# Mutations in a minibinder against a Microbacterium DUF302 protein

The target was a DUF302 domain-containing protein from Microbacterium.

Target sequence: MSYRTADEAADHGARRISLRVAAPFDELRARIEAEVPELDRDDLDAVAGGRTPWDDFVRGLAWEAPNGFVRLSSDDLGRVLSVAGRDAAAVGYLLMDWAAAARIHRIEPTALLYLPVRMLLVARGDEVALTLEQPGPHLASFGLNKLTQAGVELDRRLGDLLEALDIARPAALRR

Starting binder sequence: SRERRFQHKAAAFAKLFRKSGGKVGPVEAYLRSILEEFKDSDTAIEILQEAVDDAAEMKSVHPKSVATMQAVLQKFKAER

Co-folded model of the target and the binder:
């Protein structure tokens, strides 16, 4: 028995932003984790279970996560992959903006494919390679003005986060 | 920097306050510690007032916690 299906495929451009940051890996990691709070699972459970109104959740996030992002995950990739023979520190982050996610979901739920935002840190000698995919092009690929605007706002918030970390805002994330 | 340090403390206060559930002691103590550290900054005190005012509009925040934090801020401002 096979499910009935219909398929569509779309090609779209993507922009990978790579920054070399002259900072010790552990220092930059600690700064990011201080600036972007970890997801409070109890808060998420309370919202999903109807115990906390959505508006209260978002108001709390506005204070707790001033750049809009919480860490949905923080994965110490280097600790695991060093067993495979390459000894390089690496941490992968999934950065969720729940207010943006709600807006995107209301417009086109399949666009949630592009949240959370992925950001990767890799040690490169006395520098860190900070890599991410720009949200703007992903959301613009749907051809819907409101999604394009949501992508522009996510780009702006990523730029603001980088500035809060004392990292110069890359041209791709300009307002 | 001192501004970033304040921002982090204000965010931590907002979270602790929101989750207090009417247990005001720890929240009050934390608010007082921030007020003492930043007592020379009108901007910091205004931001803390805004945080309490925003929390007062949340249905999930216990009214007793709101009343206590408002009283702490009011007395602090009157006495500085």
């Amino acid at each position: 028995m096979s499910y009935r299906t219909a398929d569509e495929a779309a090609d779209h451009g993507a922009r990978r932003i790579s920054l070399r940051v002259a900072a010790p890996f552990d220092e930059l990691r600690a700064r990011i984790e201080a600036e972007v709070p970890e997801l409070d699972r109890d808060d998420l459970d309370a919202v999903a279970g109807g115990r906390t109104p959505w508006d209260d959740f978002v108001r709390g996030l506005a204070w707790e996560a001033p750049n809009g992002f919480v860490r949905l995950s923080s994965d110490d990739l280097g600790r695991v992959l060093s067993v495979a023979g390459r000894d390089a520190a690496a941490v992968g982050y999934l950065l969720m903006d729940w207010a943006a996610a709600a807006r995107i979901h209301r417009i086109e739920p399949t666009a949630l494919l592009y949240l959370p935002v992925r950001m990767l840190l890799v040690a490169r000698g006395d520098e860190v390679a900070l890599t991410l995919e720009q949200p703007g092009p992903h959301l613009a690929s749907f051809g819907l003005n409101k999604l394009t605007q949501a992508g522009v706002e996510l780009d702006r918030r990523l730029g603001d986060l980088l500035e809060a970390l004392d990292i110069a805002r890359p041209a791709a994330l300009r307002r | 920097s001192r501004e970033r340090r304040f921002q982090h403390k204000a965010a931590a206060f907002a979270k602790l306050f929101r989750k207090s559930g009417g247990k005001v002691g720890p929240v009050e103590a934390y608010l007082r510690s921030i007020l003492e550290e930043f007592k020379d900054s009108d901007t910091a005190i205004e931001i803390l007032q805004e945080a309490v005012d925003d929390a007062a509009e949340m249905k999930s925040v216990h009214p007793k916690s709101v009343a206590t934090m408002q009283a702490v801020l009011q007395k602090f401002k009157a006495e500085r």

All structures and binding outcomes described here were predicted by computation, not measured.

## Phe17 to Leu

Changing the binder's Phe17 to Leu, in helix 1, gave a mutant that outperformed the starting design in silico. Neither side chain made lasting contact with the target, so the interface offered no explanation, although leucine may have suited the binder's own fold better. This mutant became the parent sequence.

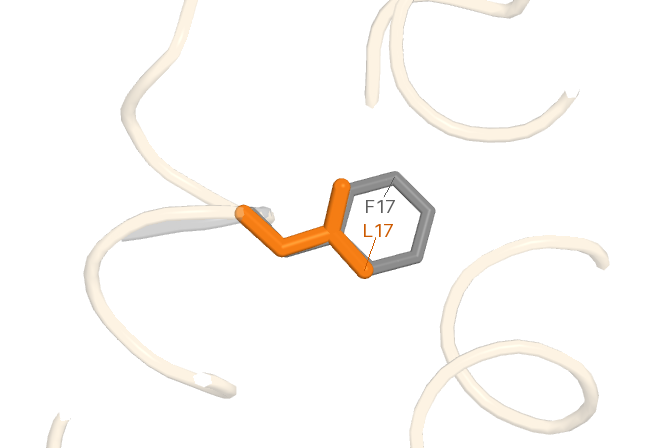
Phe17 to Leu, with the old side chain in gray and the new in orange; target residues, blue in the close-ups, are here too distant to be drawn. The close-ups each come from a single predicted structure, whose polar contacts are dashed; the text counts only contacts that most of the models share.

## Arg4 to Gly and Lys59 to Leu

A mutant combining Arg4 to Gly in helix 1 with Lys59 to Leu in the loop after helix 3 underperformed the parent sequence in silico. Despite lying near the target's like-charged Arg31, Arg4 had formed salt bridges with target Glu35 and Asp166 and a hydrogen bond to the backbone of Ala164. Glycine kept none of these, and the binder's His8 also lost its hydrogen bond to Glu35. Leu59 preserved the backbone hydrogen bond to target Asp56 and rested against Pro53. The losses in helix 1 were a plausible cause, but neither mutation was tested alone, and both were dropped.

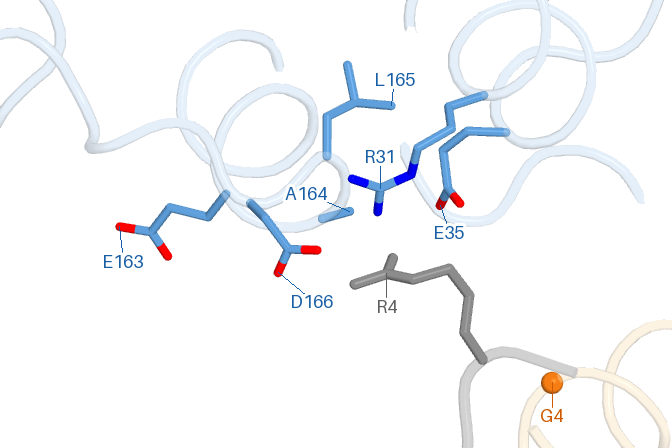
Arg4 to Gly, with target residues including Arg31, Glu35, Ala164 and Asp166.

## Ser60 to Arg

The loop mutation Ser60 to Arg underperformed in silico and was not kept. Serine had hydrogen-bonded to target Asp56 through both its backbone and its side chain. Arginine retained only the backbone bond there, while reaching target Pro53 and bonding to the backbone of target Arg51. Farther off, the binder's Arg4 and His8 lost their links to Asp166 and Glu35. A small hydroxyl beside the Asp56 carboxylate seemed more useful than a longer reach.

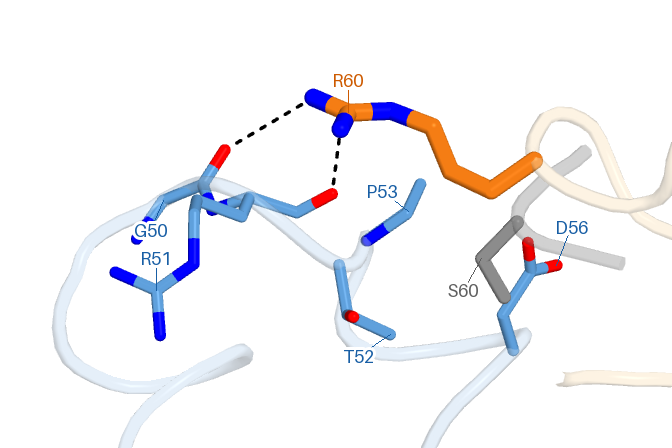
Ser60 to Arg, with target Arg51, Thr52, Pro53 and Asp56.

## Ala11 to Lys

With Ala11 to Lys in helix 1, the binder underperformed the parent sequence in silico. Alanine had sat against target Glu64, whereas lysine only grazed Trp63, Glu64 and Pro66, forming no salt bridge despite its complementary charge. Binder Arg18 and Glu57 gained contacts, but Arg4 and His8 lost polar ones. The site appeared to suit a short side chain, and alanine stayed.

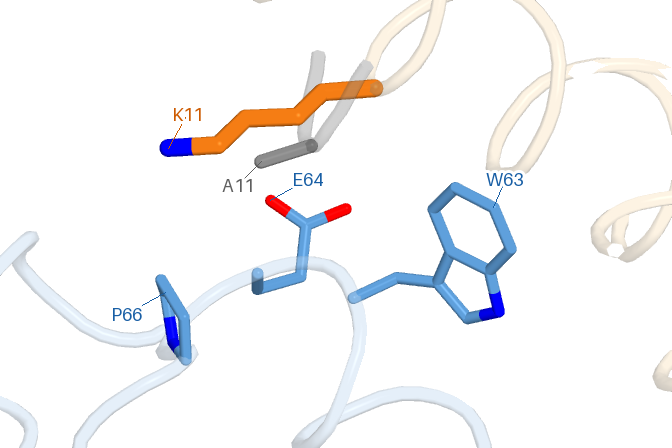
Ala11 to Lys, with target Trp63, Glu64 and Pro66.

## Ala51 to Leu

In helix 3, Ala51 to Leu outperformed the parent sequence in silico. Both residues lay against target Trp63, but the larger leucine probably covered more of its broad indole ring. Elsewhere, binder Lys59 gained contact with target Pro53, and binder Lys15 lost its salt bridge to Asp40. Leu51 joined Leu17 in the parent sequence.

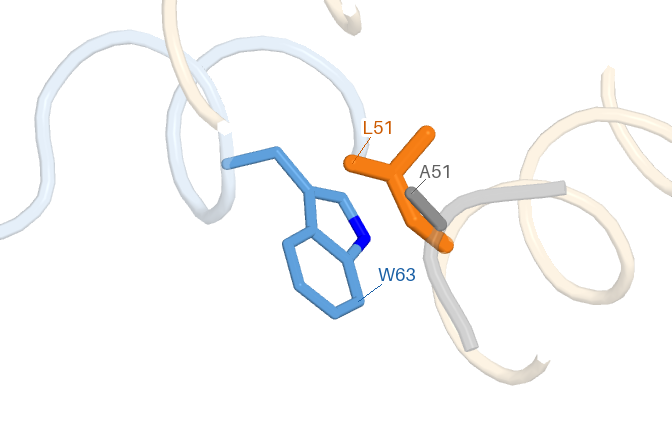
Ala51 to Leu, beside target Trp63.

## Lys59 to Pro

The mutant carrying Lys59 to Pro in the loop underperformed by a wide margin in silico and was discarded. Lysine had leaned on target Pro53 and made a backbone hydrogen bond to Asp56, whereas proline merely brushed Asp56. The neighboring binder Ser60 lost its own backbone bond to that aspartate, and binder Asp54 lost its salt bridge to target Arg59. Proline has no amide hydrogen to donate and restricts the backbone, so it probably disrupted the way the loop met Asp56.

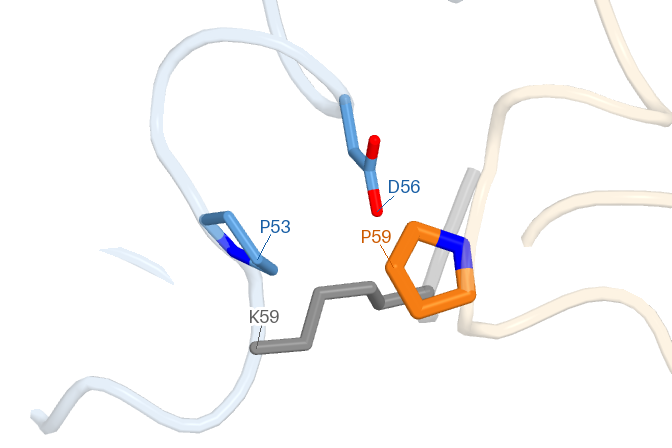
Lys59 to Pro, with target Pro53 and Asp56.

## Leu51 to Val

Shortening the binder's Leu51 to Val produced a mutant that greatly underperformed the parent sequence in silico. Valine still touched target Trp63, while binder Lys15 regained its bridge to Asp40 and Ser60 fitted less closely against Asp56. These shifts did not readily explain so large a decline. A shorter side chain, branched next to the backbone, may have fitted both the ring and the helix less well. Leucine was retained.

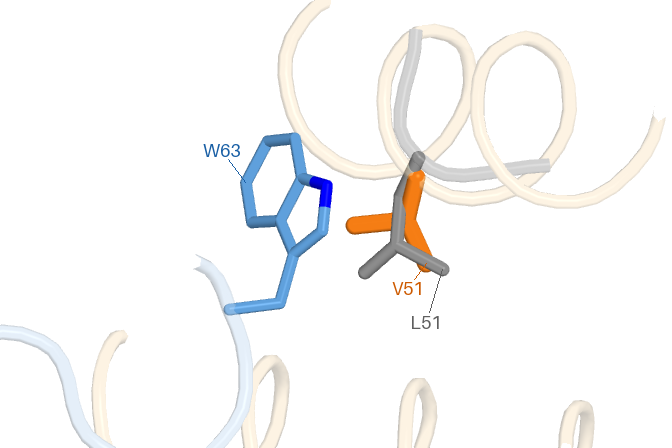
Leu51 to Val, beside target Trp63.

## Asp54 to Leu and Lys59 to Leu

Together, Asp54 to Leu in helix 3 and Lys59 to Leu in the loop underperformed severely in silico, and neither was adopted. In the parent sequence, Asp54 had formed a salt bridge with target Arg59 and a hydrogen bond with Trp63, while binder Lys59 had engaged Pro53 and Asp56. The mutant could not be placed reliably on the target, leaving its contacts unknown. Leucine cannot reproduce the polar bonds of aspartate, which suggested a cause, but the pair did not isolate it.

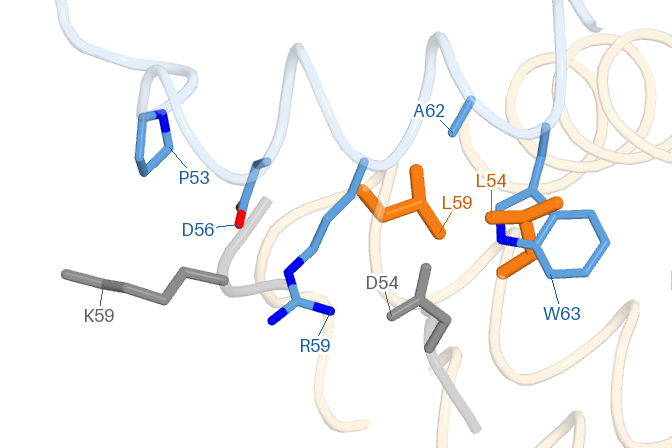
Asp54 to Leu and Lys59 to Leu, overlaid on the parent's pose, with target Pro53, Asp56, Arg59 and Trp63.

## Ala14 to Phe and Val61 to Ile

Pairing Ala14 to Phe in helix 1 with Val61 to Ile in the loop yielded a binder that outperformed the parent sequence in silico. Alanine had scarcely reached target Trp63 and Glu64; phenylalanine settled against both and against target Gly60. Binder residue 61 had no persistent target contact before or after. The gain came even though binder Asp54 lost its bridge to target Arg59 and binder Lys59 left Pro53. The aromatic ring plausibly filled space beside the glycine, though a contribution from Ile61 could not be excluded. Both mutations entered the parent sequence.

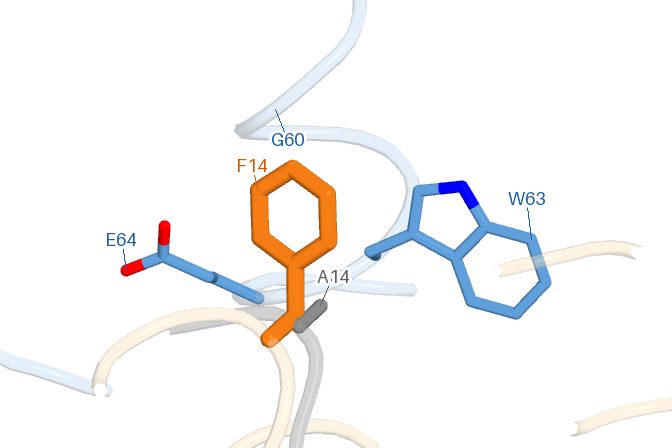
Ala14 to Phe, with target Gly60, Trp63 and Glu64.

## Asp54 to Asn

In silico, the helix 3 mutation Asp54 to Asn underperformed the parent sequence heavily. Aspartate had lain against target Trp63 and hydrogen-bonded to it, while asparagine made only marginal contact with Trp63 and Arg59. Because the two side chains are nearly the same size, the result pointed to the carboxylate, a good acceptor for the indole NH and a charge complement to the nearby arginine. Asp54 remained.

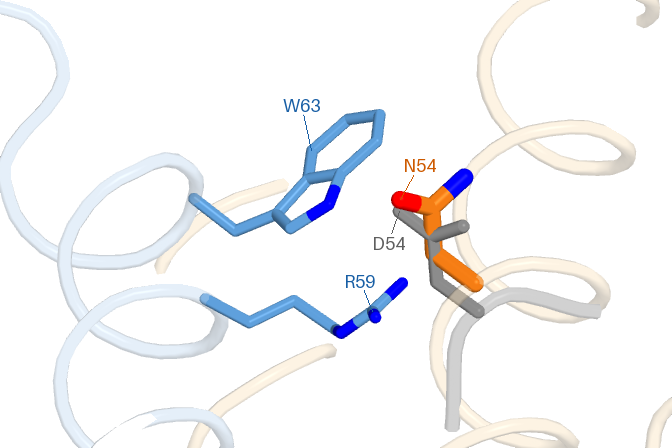
Asp54 to Asn, with target Arg59 and Trp63.

## Lys59 to Glu

Reversing a loop charge with Lys59 to Glu left the binder about level with the parent sequence in silico. Glutamate maintained the backbone hydrogen bond to target Asp56 and added contact with Pro53. Set beside the proline result, this suggested that the backbone mattered more here than side-chain charge. The parent sequence kept lysine.

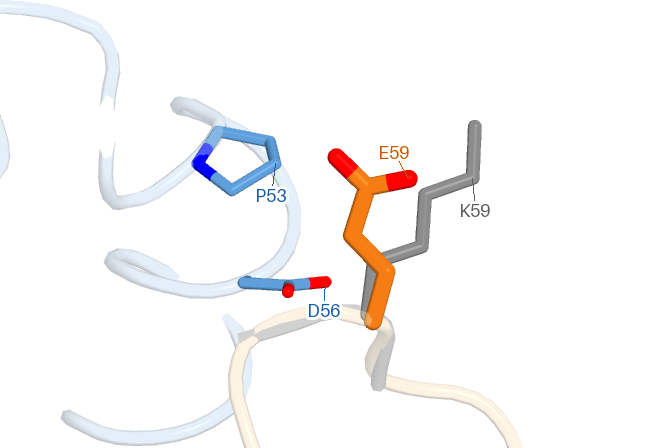
Lys59 to Glu, with target Pro53 and Asp56.

## Glu50 to Val

The Glu50 to Val mutant, altered in helix 3, underperformed sharply in silico and was set aside. Valine touched target Trp63, as glutamate had, but contacts shifted elsewhere. Binder Ala10 reached Trp63, and Phe14 and Asp54 engaged target Arg59. Meanwhile Phe14 left Glu64, and Arg4 and His8 lost their links to target Asp166 and Glu35. Valine may have changed how the helices were seated, though its own contact did not show why.

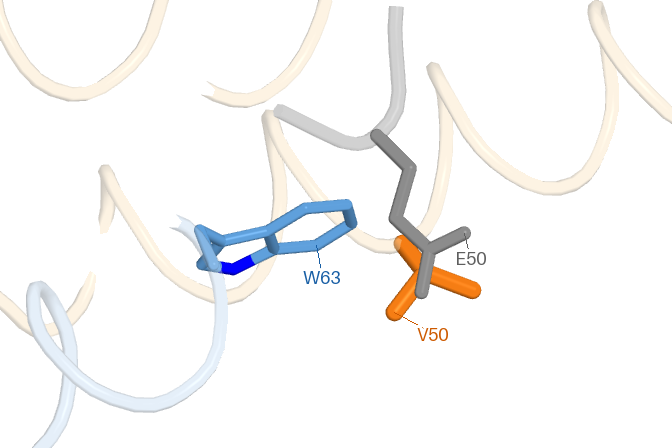
Glu50 to Val, beside target Trp63.

## Leu51 to Lys

Mutating the binder's Leu51 to Lys caused it to underperform greatly in silico. Lysine still met target Trp63, but binder Ile47, a helical turn away, no longer did. A charged, flexible side chain probably unsettled the nonpolar cluster around the indole, and the mutation was not carried forward.

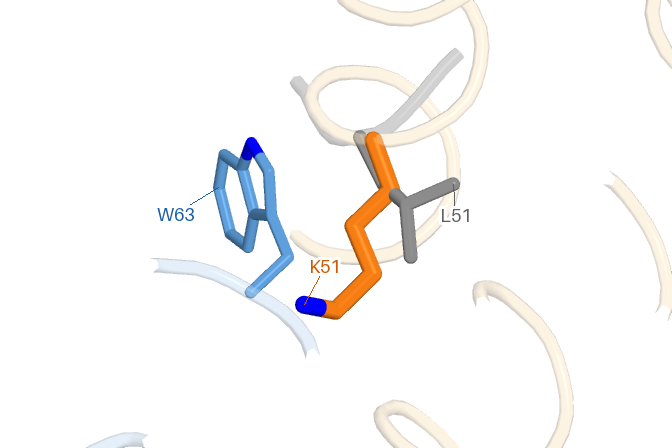
Leu51 to Lys, beside target Trp63.

## His8 to Lys and Phe14 to Val

The helix 1 double mutant, His8 to Lys with Phe14 to Val, underperformed the parent sequence by a large margin in silico. His8 had hydrogen-bonded to target Glu35, whereas lysine only skimmed Ala34. Val14 stayed against target Trp63 and Glu64 but fell short of Gly60. Binder Arg4 lost its bridge to Asp166, and Asp54 sat less closely on Trp63. New salt bridges from binder Lys15 to target Asp40, Asp43 and Glu64 evidently did not compensate. The decline could not be assigned to either mutation alone, and both were rejected.

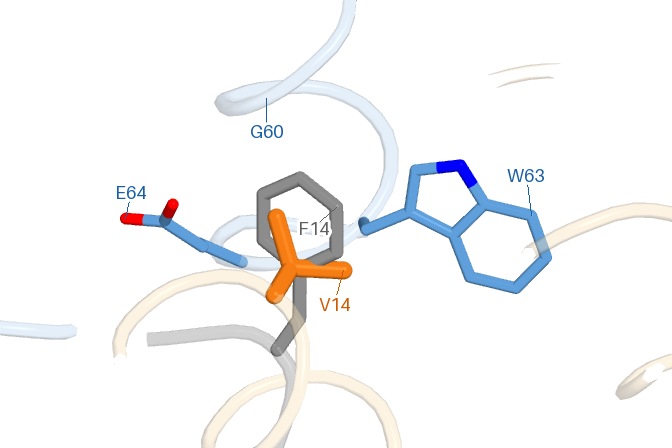
Phe14 to Val, with target Gly60, Trp63 and Glu64.

## Arg18 to Tyr

Arg18 to Tyr, in helix 1, strongly underperformed in silico. Arginine had made salt bridges to target Asp43 and Glu64, while tyrosine had only glancing contact with those residues and Thr52. Binder Ser60 also lost touch with Thr52, although Asp54 recovered its bridge to target Arg59. This acidic patch appeared to call for a positive charge, and arginine was kept.

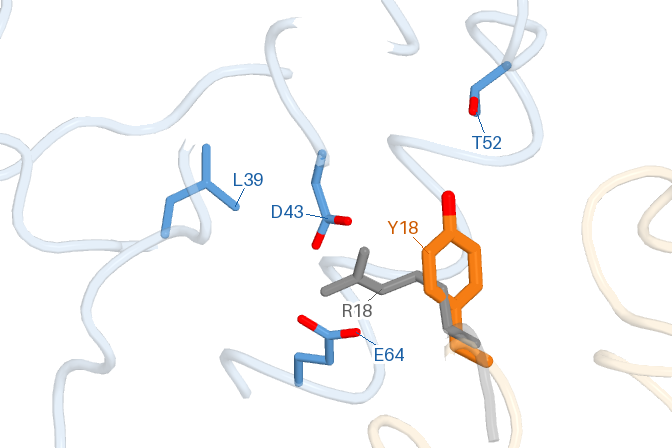
Arg18 to Tyr, with target Leu39, Asp43, Thr52 and Glu64.

## Leu51 to Thr

The binder bearing Leu51 to Thr underperformed in silico, leaving the parent sequence unchanged. Threonine still lay against target Trp63, and no other contact changed. Since this polar residue cost less than the similarly shaped valine, hydrophobicity alone could not explain the series. Leucine's advantage more likely combined length and shape with a nonpolar tip.

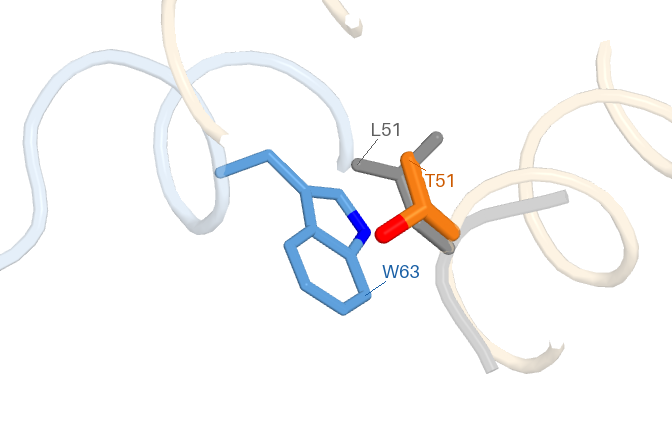
Leu51 to Thr, beside target Trp63.

## Arg18 to Pro

With Arg18 to Pro, the binder underperformed the parent sequence severely in silico. Proline held no stable contact with the target, forfeiting arginine's bridges to Asp43 and Glu64. Binder Lys15 paired with those acids and Asp40, but Arg4 and His8 lost polar contacts farther along helix 1. Besides removing the charge, as tyrosine had, proline may have distorted the helix. The mutation was dropped.

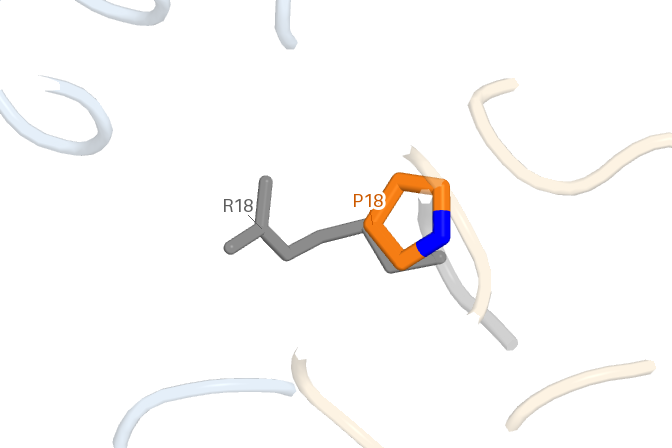
Arg18 to Pro, with the parent binder overlaid on the mutant's pose and no target residue near enough to be drawn.

## Met58 to Gln

In the loop, Met58 to Gln underperformed the parent sequence in silico and was not retained. Methionine had rested across target Asp56 and Arg59; glutamine kept only the contact with Asp56, although binder Asp54 regained its bridge to Arg59. The nonpolar methionine probably lay better along the hydrocarbon stem of that arginine than an amide could.

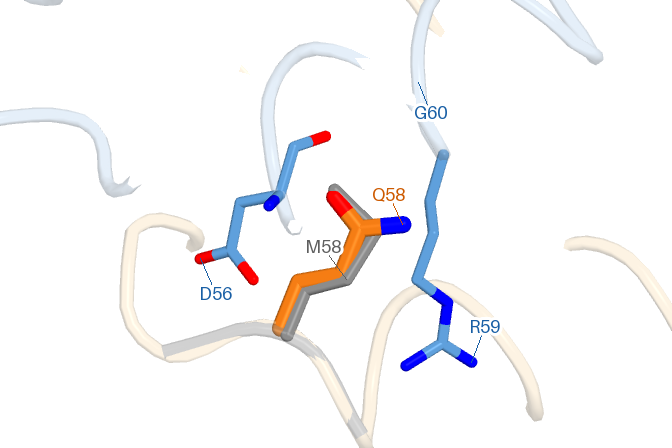
Met58 to Gln, with target Asp56, Arg59 and Gly60.

## The final design

The best design carried Phe17 to Leu, Ala51 to Leu, Ala14 to Phe and Val61 to Ile. It far outperformed the starting design in silico, and its interface was predicted with confidence.

Final binder sequence: SRERRFQHKAAAFFKLLRKSGGKVGPVEAYLRSILEEFKDSDTAIEILQELVDDAAEMKSIHPKSVATMQAVLQKFKAER

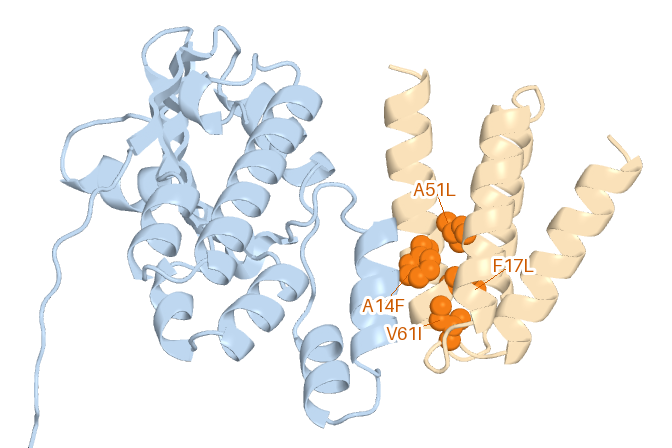
The final complex, with the target in pale blue, the binder in pale orange and the side chains that differ from the start as orange spheres.

## What the predictions favored

The predictions favored a binder that surrounded target Trp63 with Phe14, Ile47, Glu50, Leu51 and Asp54. Position 51 did best with leucine rather than a shorter or charged residue, position 54 with a carboxylate, and position 50 with glutamate rather than valine. An aromatic ring at position 14 appeared useful, although it was never varied alone.

Around this center, the favored design met the target's acids with basic and polar groups from helix 1: Arg18 at Asp43 and Glu64, Lys19 at Asp40 and Asp43, Arg4 at Glu35 and Asp166, and His8 at Glu35. Of these, only Arg18 was supported by single mutations. In the binder's loop, the predictions preferred nonpolar Met58, a backbone at position 59 able to hydrogen-bond to target Asp56, and the small hydroxyl of Ser60. They disfavored proline at binder positions 18 and 59, valine at 50 and 51, and long basic side chains at 11, 51 and 60, despite the acidic character of the target's surface.